Side-chain changes in a nanobody directed at an archaeal biotin carboxyl carrier protein

An arginine projects from a strand of the target, two places beyond a glycine that leaves the backbone accessible. It belongs to a largely polar site on the acetyl-CoA carboxylase biotin carboxyl carrier protein subunit of a Euryarchaeota archaeon. The binder was a 125-residue nanobody. All structures and effects on binding were computed, not measured.

Target sequence: MVEDTPYRVEIQDLLHAPTADRDAPGTASTAGRVEVRPPMPGRIVRVAVKPGDRVARHAPLAVLEAMKMQNEIPAPVAGHVREVRVKVGQGVLASDVLVVLEPE

Starting nanobody: QVQLQESGGGTVQPGGSLKLSCSAAPEYAYLLGAMGWFRQAPGQEREFVAGIWLDDGYAYYADSVKGRFTISRDNAMNAVYLQMNSVKAEDTAVYYCAAASPSGTSLGEEGMDYWGQGTQVTVSS

Structure prediction before any mutation:
Amino acid sequence: MVEDTPYRVEIQDLLHAPTADRDAPGTASTAGRVEVRPPMPGRIVRVAVKPGDRVARHAPLAVLEAMKMQNEIPAPVAGHVREVRVKVGQGVLASDVLVVLEPE
Amino acid sequence: QVQLQESGGGTVQPGGSLKLSCSAAPEYAYLLGAMGWFRQAPGQEREFVAGIWLDDGYAYYADSVKGRFTISRDNAMNAVYLQMNSVKAEDTAVYYCAAASPSGTSLGEEGMDYWGQGTQVTVSS
């Protein structure tokens, strides 16, 4: 018996009754990409990476300010930064993609 | 210590093609983790063109050259190449080869440890 669903590493918005680490099942990437989203709505106060960069798992990608707290957004996998879709000062929802990674 | 030797610059017509080369002596291969190309037009800041990670071949391009330029590597020759197709007048610049150590994490200018002397590319009709 095998029932294996590909795992998405994003964290859901706290404004919706979250299921712990639960996302819709599915393969994360058709070109080996992983979309990184914030765990909650907030404002980007720092972007730590540029497109083309190499990151290790857990490396900081951005810092989010929510409810007067700063939350570091780590890389969920090692890889290359394909895109950075946010700027310092930008407001984001939990559904917004901050960074797109190409896993190694 | 590491010396990057660029070649292939010159004059090319708009819409034409040119191939730039950059190499380092084989004894320096262990010091190189990434290589790339930057360019500087007169009166402008030097800007990123393209870069490649030497271990896995992952390449990244500036938006202004995507689809027209291709960076490639030849690990046996300890070299990288920039194939410039469909060139435009705004591609006129001095092109610099640069390289980063294996511990580097960025293809940007600030991540580069070694620089070539530059080679002129002129796009003129």

Numbering is sequential along each chain and follows no antibody scheme. The starting binder met the target through its CDR2 and CDR3 loops. Each variant was made from, and compared with, the best design so far, termed the baseline.

1. The change p.Thr105Tyr replaced a CDR3 threonine whose backbone hydrogen-bonded to that of target Arg54. Predicted affinity came out behind the baseline, which was retained. The variant could not be placed reliably on the target. A small, β-branched residue may have suited the backbone pairing better than a bulky ring.

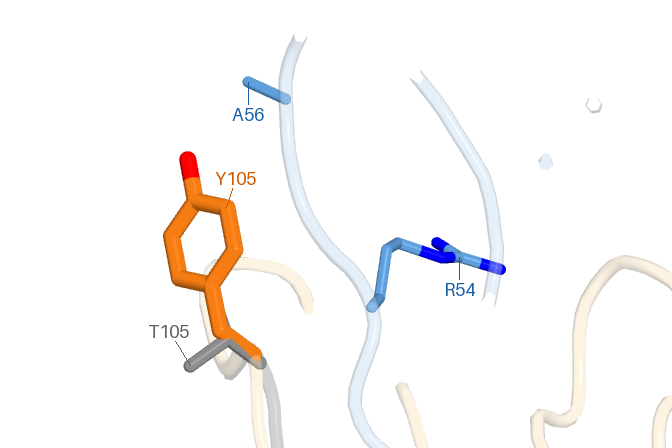
The p.Thr105Tyr change beside target Arg54 and Ala56, with the old side chain gray, the new one orange and target residues blue. In every panel, a dashed line is a polar contact in that particular model; the description keeps to bonds found in a majority of the models.

2. The changes p.Trp53Gly and p.Ser101Asp came together. The CDR2 tryptophan had hydrogen-bonded to the backbone of target Gly52 and lain against Arg54 and His80, while the CDR3 serine had no stable contact. Considered as a pair, they greatly worsened predicted binding and were discarded. No dependable complex emerged. Glycine probably left the indole's space empty, although the added charge may also have mattered.

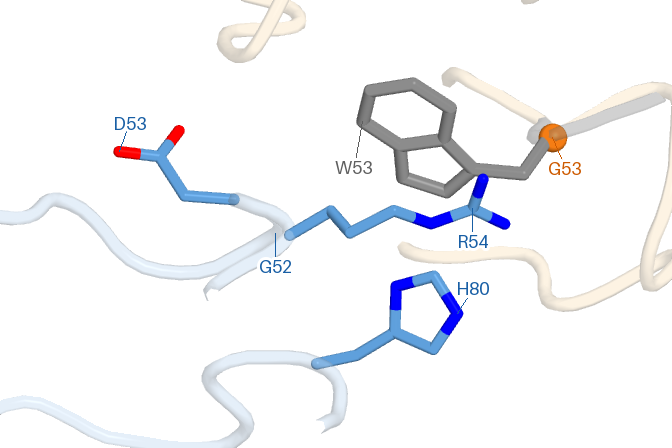
The p.Trp53Gly change, overlaid on the earlier pose near target Gly52, Arg54 and His80.

3. This variant combined p.Asp55Glu, p.Tyr58Leu and p.Tyr60Leu in CDR2 with p.Ser106Leu in CDR3. Binder Asp55 had formed a salt bridge with target Arg54, and binder Ser106 a hydrogen bond with target Asp53. Binder Tyr58 had rested on target His80 and Glu102, and binder Tyr60 on target Pro51 and Gly52. Modelled binding was far down against the baseline, which stood. The binding geometry was uncertain. Leucines may have substituted poorly for flat rings, but no change was isolated.

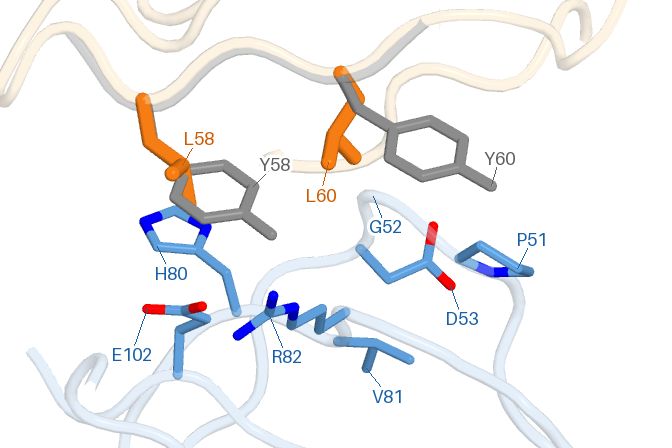
The p.Tyr60Leu and p.Tyr58Leu changes on the earlier pose, with target Pro51, Gly52, His80 and Glu102.

4. In CDR1, p.Tyr30Arg accompanied the CDR3 changes p.Ser101Asp, p.Thr105Val and p.Met112Asp. Of the old residues, only the threonine had consistently touched the target, at the Arg54 backbone. The computed reading was a large loss of affinity, and none was kept. Without a trustworthy pose, contacts could not explain the loss.

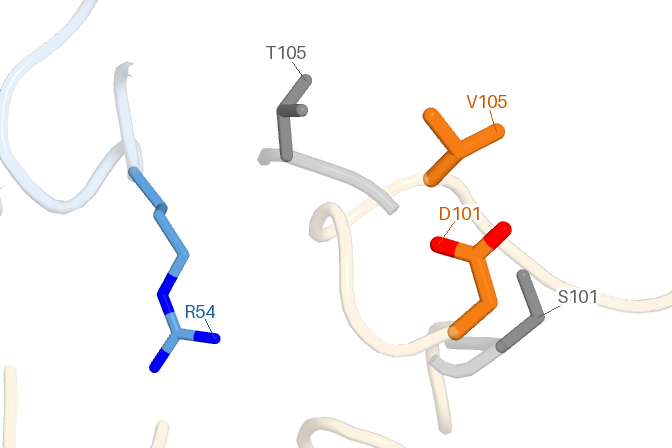
The p.Thr105Val and p.Ser101Asp changes on the earlier pose, with target Arg54.

5. Next came p.Asp56Glu, p.Tyr60Phe, p.Thr105Glu and p.Ser106Phe. The CDR2 aspartate had made a salt bridge to target Arg54 and a hydrogen bond to His80, while lying near the like-charged Glu104. On the target, the tyrosine had touched Pro51 and Gly52, the threonine Arg54, and the serine Asp53. When the set was tried, modelled binding dropped steeply, leaving the baseline in place. No clear arrangement was found; larger side chains in both loops may have crowded the target strand.

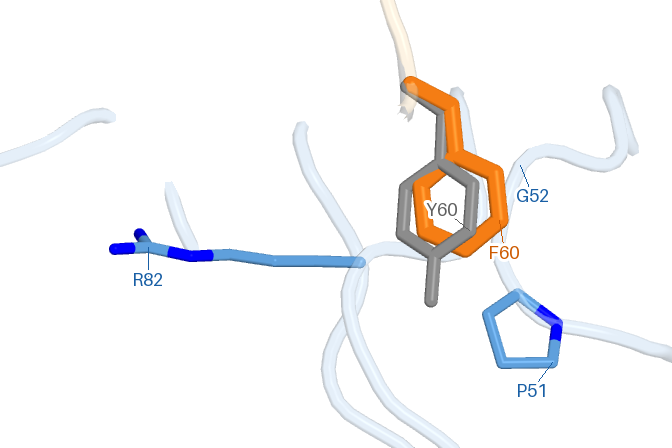
The p.Tyr60Phe change on the earlier pose, near target Pro51, Gly52 and Arg82.

6. The changes p.Asp55Tyr, p.Asp56Lys, p.Tyr60Val and p.Glu110Leu replaced both aspartates paired with target Arg54, the tyrosine over target Pro51 and Gly52, and the CDR3 glutamate paired with target Lys50. Predicted binding deteriorated severely, and the set was dropped. The complex was poorly defined. Removing acidic partners from basic target residues, while adding a lysine, plausibly spoiled the charge match.

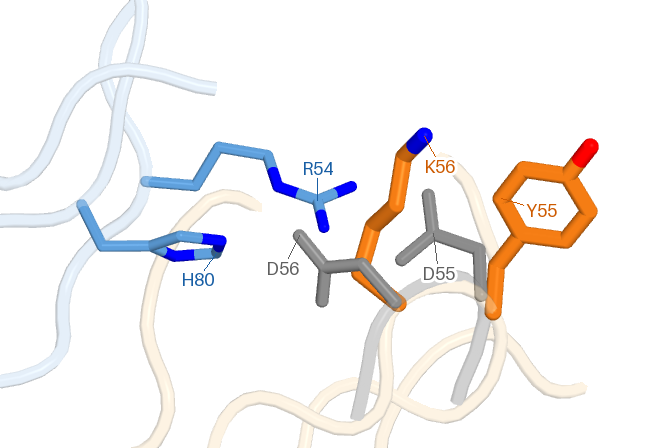
The p.Asp55Tyr and p.Asp56Lys changes on the earlier pose, with target Arg54 and His80.

7. This variant carried p.Leu31Arg, p.Trp53Tyr, p.Asp56Thr and p.Tyr58Phe. The CDR1 leucine had no regular partner. On the target, the tryptophan had engaged Gly52, Arg54 and His80, the aspartate Arg54 and His80, and the tyrosine His80 and Glu102. Predicted affinity came out ahead, and the variant became the baseline. Binder Tyr53 preserved the tryptophan's contacts and added a hydrogen bond to the target Arg54 backbone. Binder Thr56 gave up the salt bridge but still bonded to target His80 and now rested against Glu104, possibly relieving repulsion. Binder Phe58 additionally reached target Arg82, which also hydrogen-bonded to the backbone of binder Ala59. The new arginine found no steady partner. Credit could not be assigned to any single change.

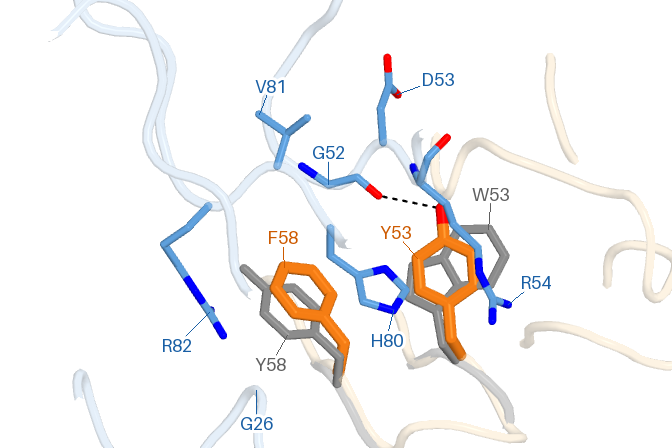
The p.Tyr58Phe and p.Trp53Tyr changes, with the old binder overlaid on the new pose near target Gly52, Arg54, His80 and Arg82.

8. The single change p.Glu110Gln altered the salt-bridge partner of target Lys50. Considered against the baseline, it greatly worsened expected binding and was rejected. The binder's position became uncertain. Because glutamine is close to glutamate in size but neutral, the negative charge was probably what mattered.

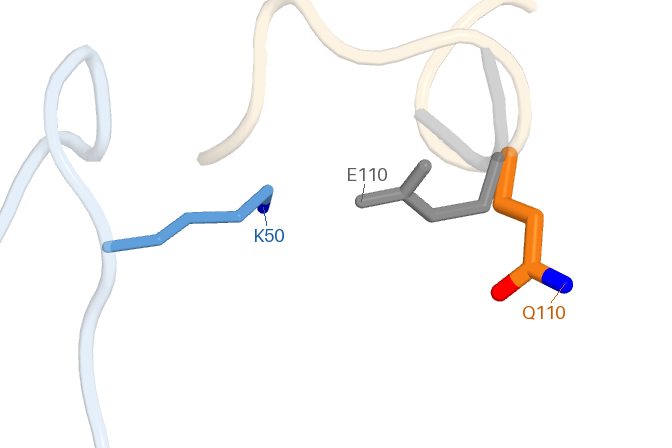
The p.Glu110Gln change on the earlier pose, beside target Lys50.

9. In CDR1, p.Tyr28Ser replaced a tyrosine with no persistent target contact. Computed binding was up, and the serine entered the baseline. It made no lasting contact either, so the interface offered no explanation.

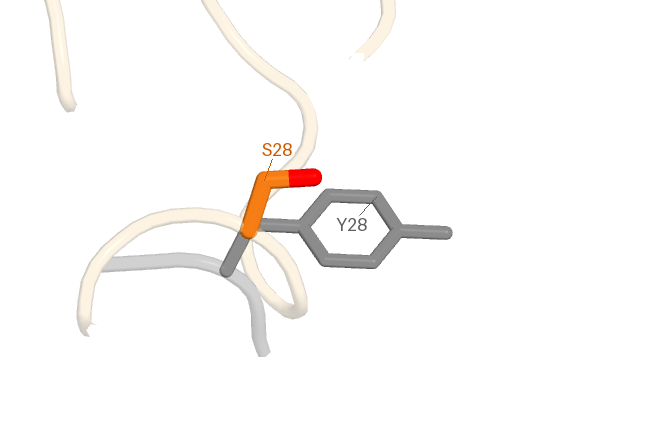
The p.Tyr28Ser change, with no target residue near enough to draw.

10. The changes p.Tyr60Phe and p.Leu107Ile affected the ring over target Pro51 and Gly52 and a CDR3 leucine against that same glycine. The prediction read as a loss of affinity, and neither was kept. Both new residues retained the old packing, but a hydrogen bond that binder Ser106 had by then formed with target Lys50 disappeared. The missing hydroxyl or altered branching may have subtly impaired the fit.

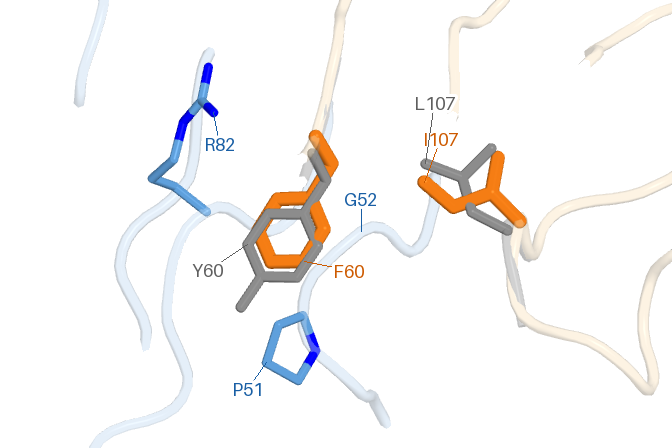
The p.Tyr60Phe and p.Leu107Ile changes, with target Pro51, Gly52 and Arg82.

11. The pair p.Tyr60His and p.Gly108Tyr replaced the same tyrosine over target Pro51 and Gly52, along with a CDR3 glycine lacking stable contacts. When they were tried, modelled binding rose, and both joined the baseline. Binder His60 maintained the packing, binder Tyr108 lay against target Lys50 and Pro51, and each hydrogen-bonded to the Pro51 backbone. Fuller engagement of this target loop probably helped, though the two contributions were not separated. The bond from binder Ser106 to target Lys50 was again lost, suggesting that it was dispensable.

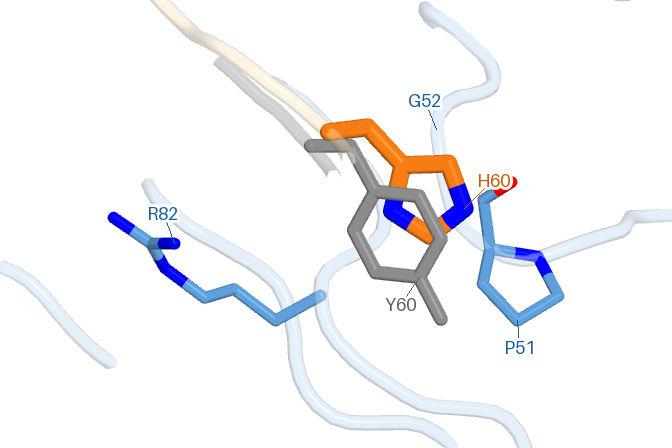
The p.Tyr60His change, with target Pro51, Gly52 and Arg82.

12. The changes p.Tyr53Gln and p.Tyr108Trp replaced two tyrosines. The first had bonded to the target backbone at Gly52 and Arg54 and leaned on Arg54 and His80; the second had covered target Lys50 and Pro51. Predicted binding deteriorated sharply, and the baseline stood. Binder Trp108 reproduced its predecessor's contacts, whereas binder Gln53 lost those with target Arg54. Binder Thr56 left target Glu104, and binder His60 lost its hydrogen bond. New contacts from binder Phe58 to target Gly52 and binder Ser106 to target Asp53 did not compensate. Losing the ring against the arginine seemed the likelier cause, although the bulkier tryptophan could have disturbed its neighbours.

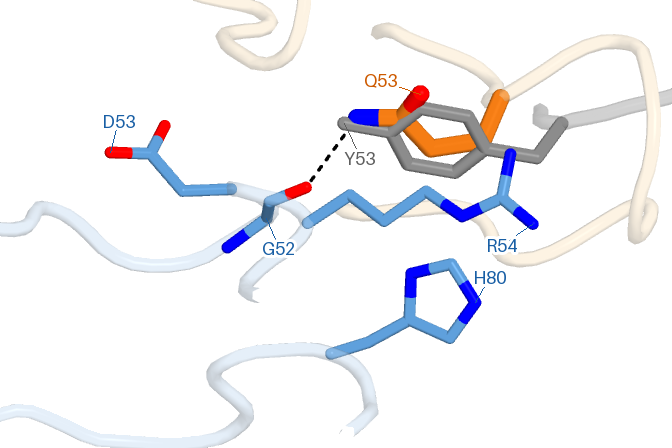
The p.Tyr53Gln change, with target Gly52, Asp53, Arg54 and His80.

13. This variant joined p.Asp55Gln, at the salt bridge to target Arg54, with p.Ser106Asn, at a serine that only grazed target Asp53. Expected binding was far down against the baseline, and both were discarded. No reliable pose was obtained. Neutralizing the arginine's remaining acidic partner was a plausible cause, but was not tested alone.

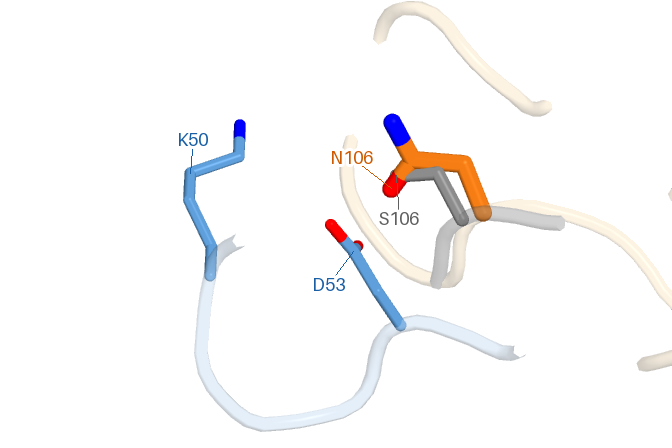
The p.Ser106Asn change on the earlier pose, near target Lys50 and Asp53.

14. In CDR3, p.Thr105Glu and p.Leu107Ala replaced the threonine that paired backbones with target Arg54 and rested against it, and the leucine covering target Gly52. The computed reading was a large loss of affinity, so the baseline remained. The new contacts could not be established. Alanine may have been too short to cover the glycine, and glutamate less suited to backbone pairing.

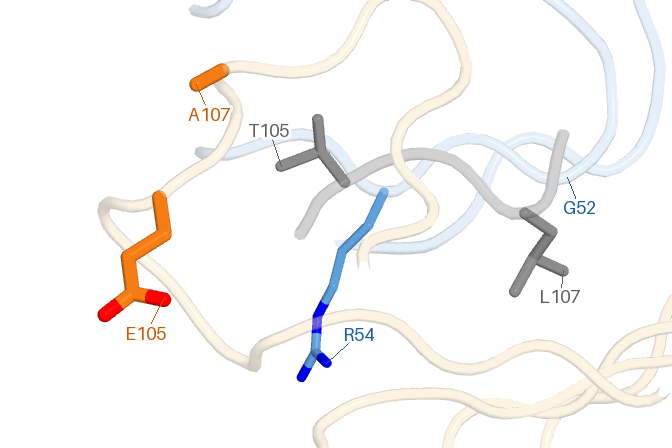
The p.Thr105Glu and p.Leu107Ala changes on the earlier pose, with target Gly52 and Arg54.

15. The changes p.Tyr53Pro and p.Asp55Phe replaced the ring contacting target Gly52, Arg54 and His80, and the carboxylate paired with Arg54. Once they were tried, modelled binding fell steeply, and neither was retained. The binder could not be positioned with confidence. Proline might have distorted CDR2, and phenylalanine could not form a salt bridge.

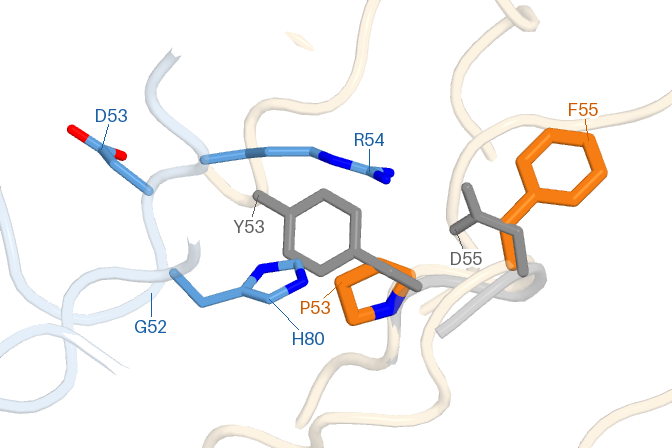
The p.Tyr53Pro and p.Asp55Phe changes on the earlier pose, with target Gly52, Arg54 and His80.

16. The pair p.Tyr53Met and p.Phe58Ile replaced the tyrosine at target Gly52, Arg54 and His80, and the phenylalanine against target His80, Arg82 and Glu102. Predicted binding deteriorated greatly, and the baseline was kept. No credible complex resulted. Hydrophobicity alone apparently could not replace these flat rings and the tyrosine's hydrogen bonds.

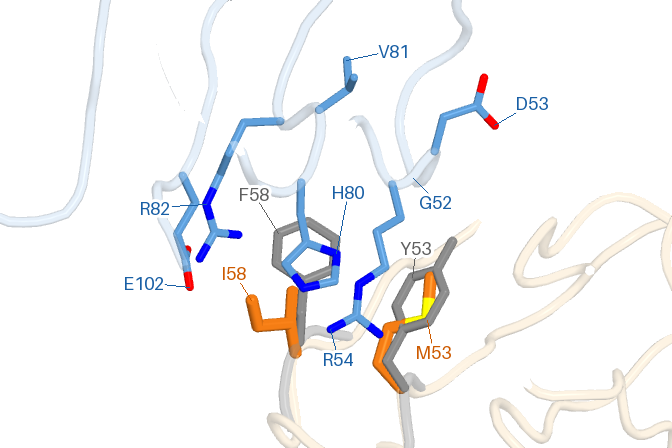
The p.Tyr53Met and p.Phe58Ile changes on the earlier pose, with target Arg54, His80, Arg82 and Glu102.

Variant 11 was the best design overall, with a confidently modelled interface and far better predicted binding than the start. It carried p.Tyr28Ser, p.Leu31Arg, p.Trp53Tyr, p.Asp56Thr, p.Tyr58Phe, p.Tyr60His and p.Gly108Tyr.

Final nanobody: QVQLQESGGGTVQPGGSLKLSCSAAPESAYRLGAMGWFRQAPGQEREFVAGIYLDTGFAHYADSVKGRFTISRDNAMNAVYLQMNSVKAEDTAVYYCAAASPSGTSLYEEGMDYWGQGTQVTVSS

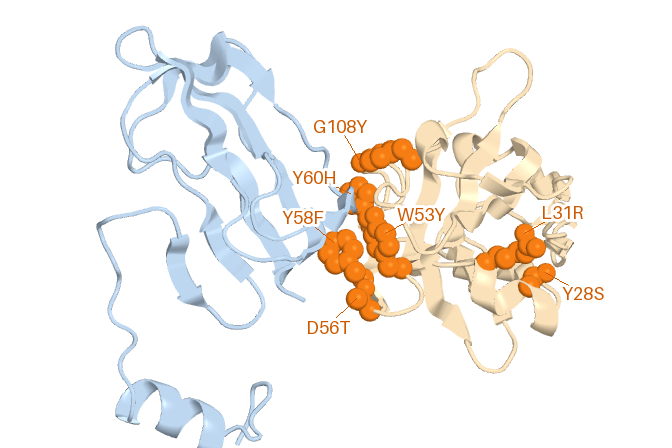
The final complex, with the target pale blue, the binder pale orange and side chains differing from the start shown as orange spheres.

The predictions favored a binder that hydrogen-bonded to the target backbone between Pro51 and Arg54 and offered acids to the flanking basic residues: binder Glu110 for target Lys50 and, less directly established, binder Asp55 for target Arg54. In CDR2, they favored a hydrogen-bonding aromatic at position 53, a small neutral polar residue at 56 near target Glu104, a flat ring at 58 against target His80 and Arg82, and a polar ring at 60 beside target Pro51. In CDR3, they favored threonine at 105, leucine at 107 over target Gly52, and tyrosine at 108 against target Lys50 and Pro51. Serine at binder position 28 was preferred for reasons the contacts did not reveal. The predictions argued against neutralizing binder positions 55 or 110, removing the rings at 53 or 58, enlarging 105 or shortening 107. Only the preferences at 28, 105 and 110 were supported by single changes; the rest were inferred from combinations.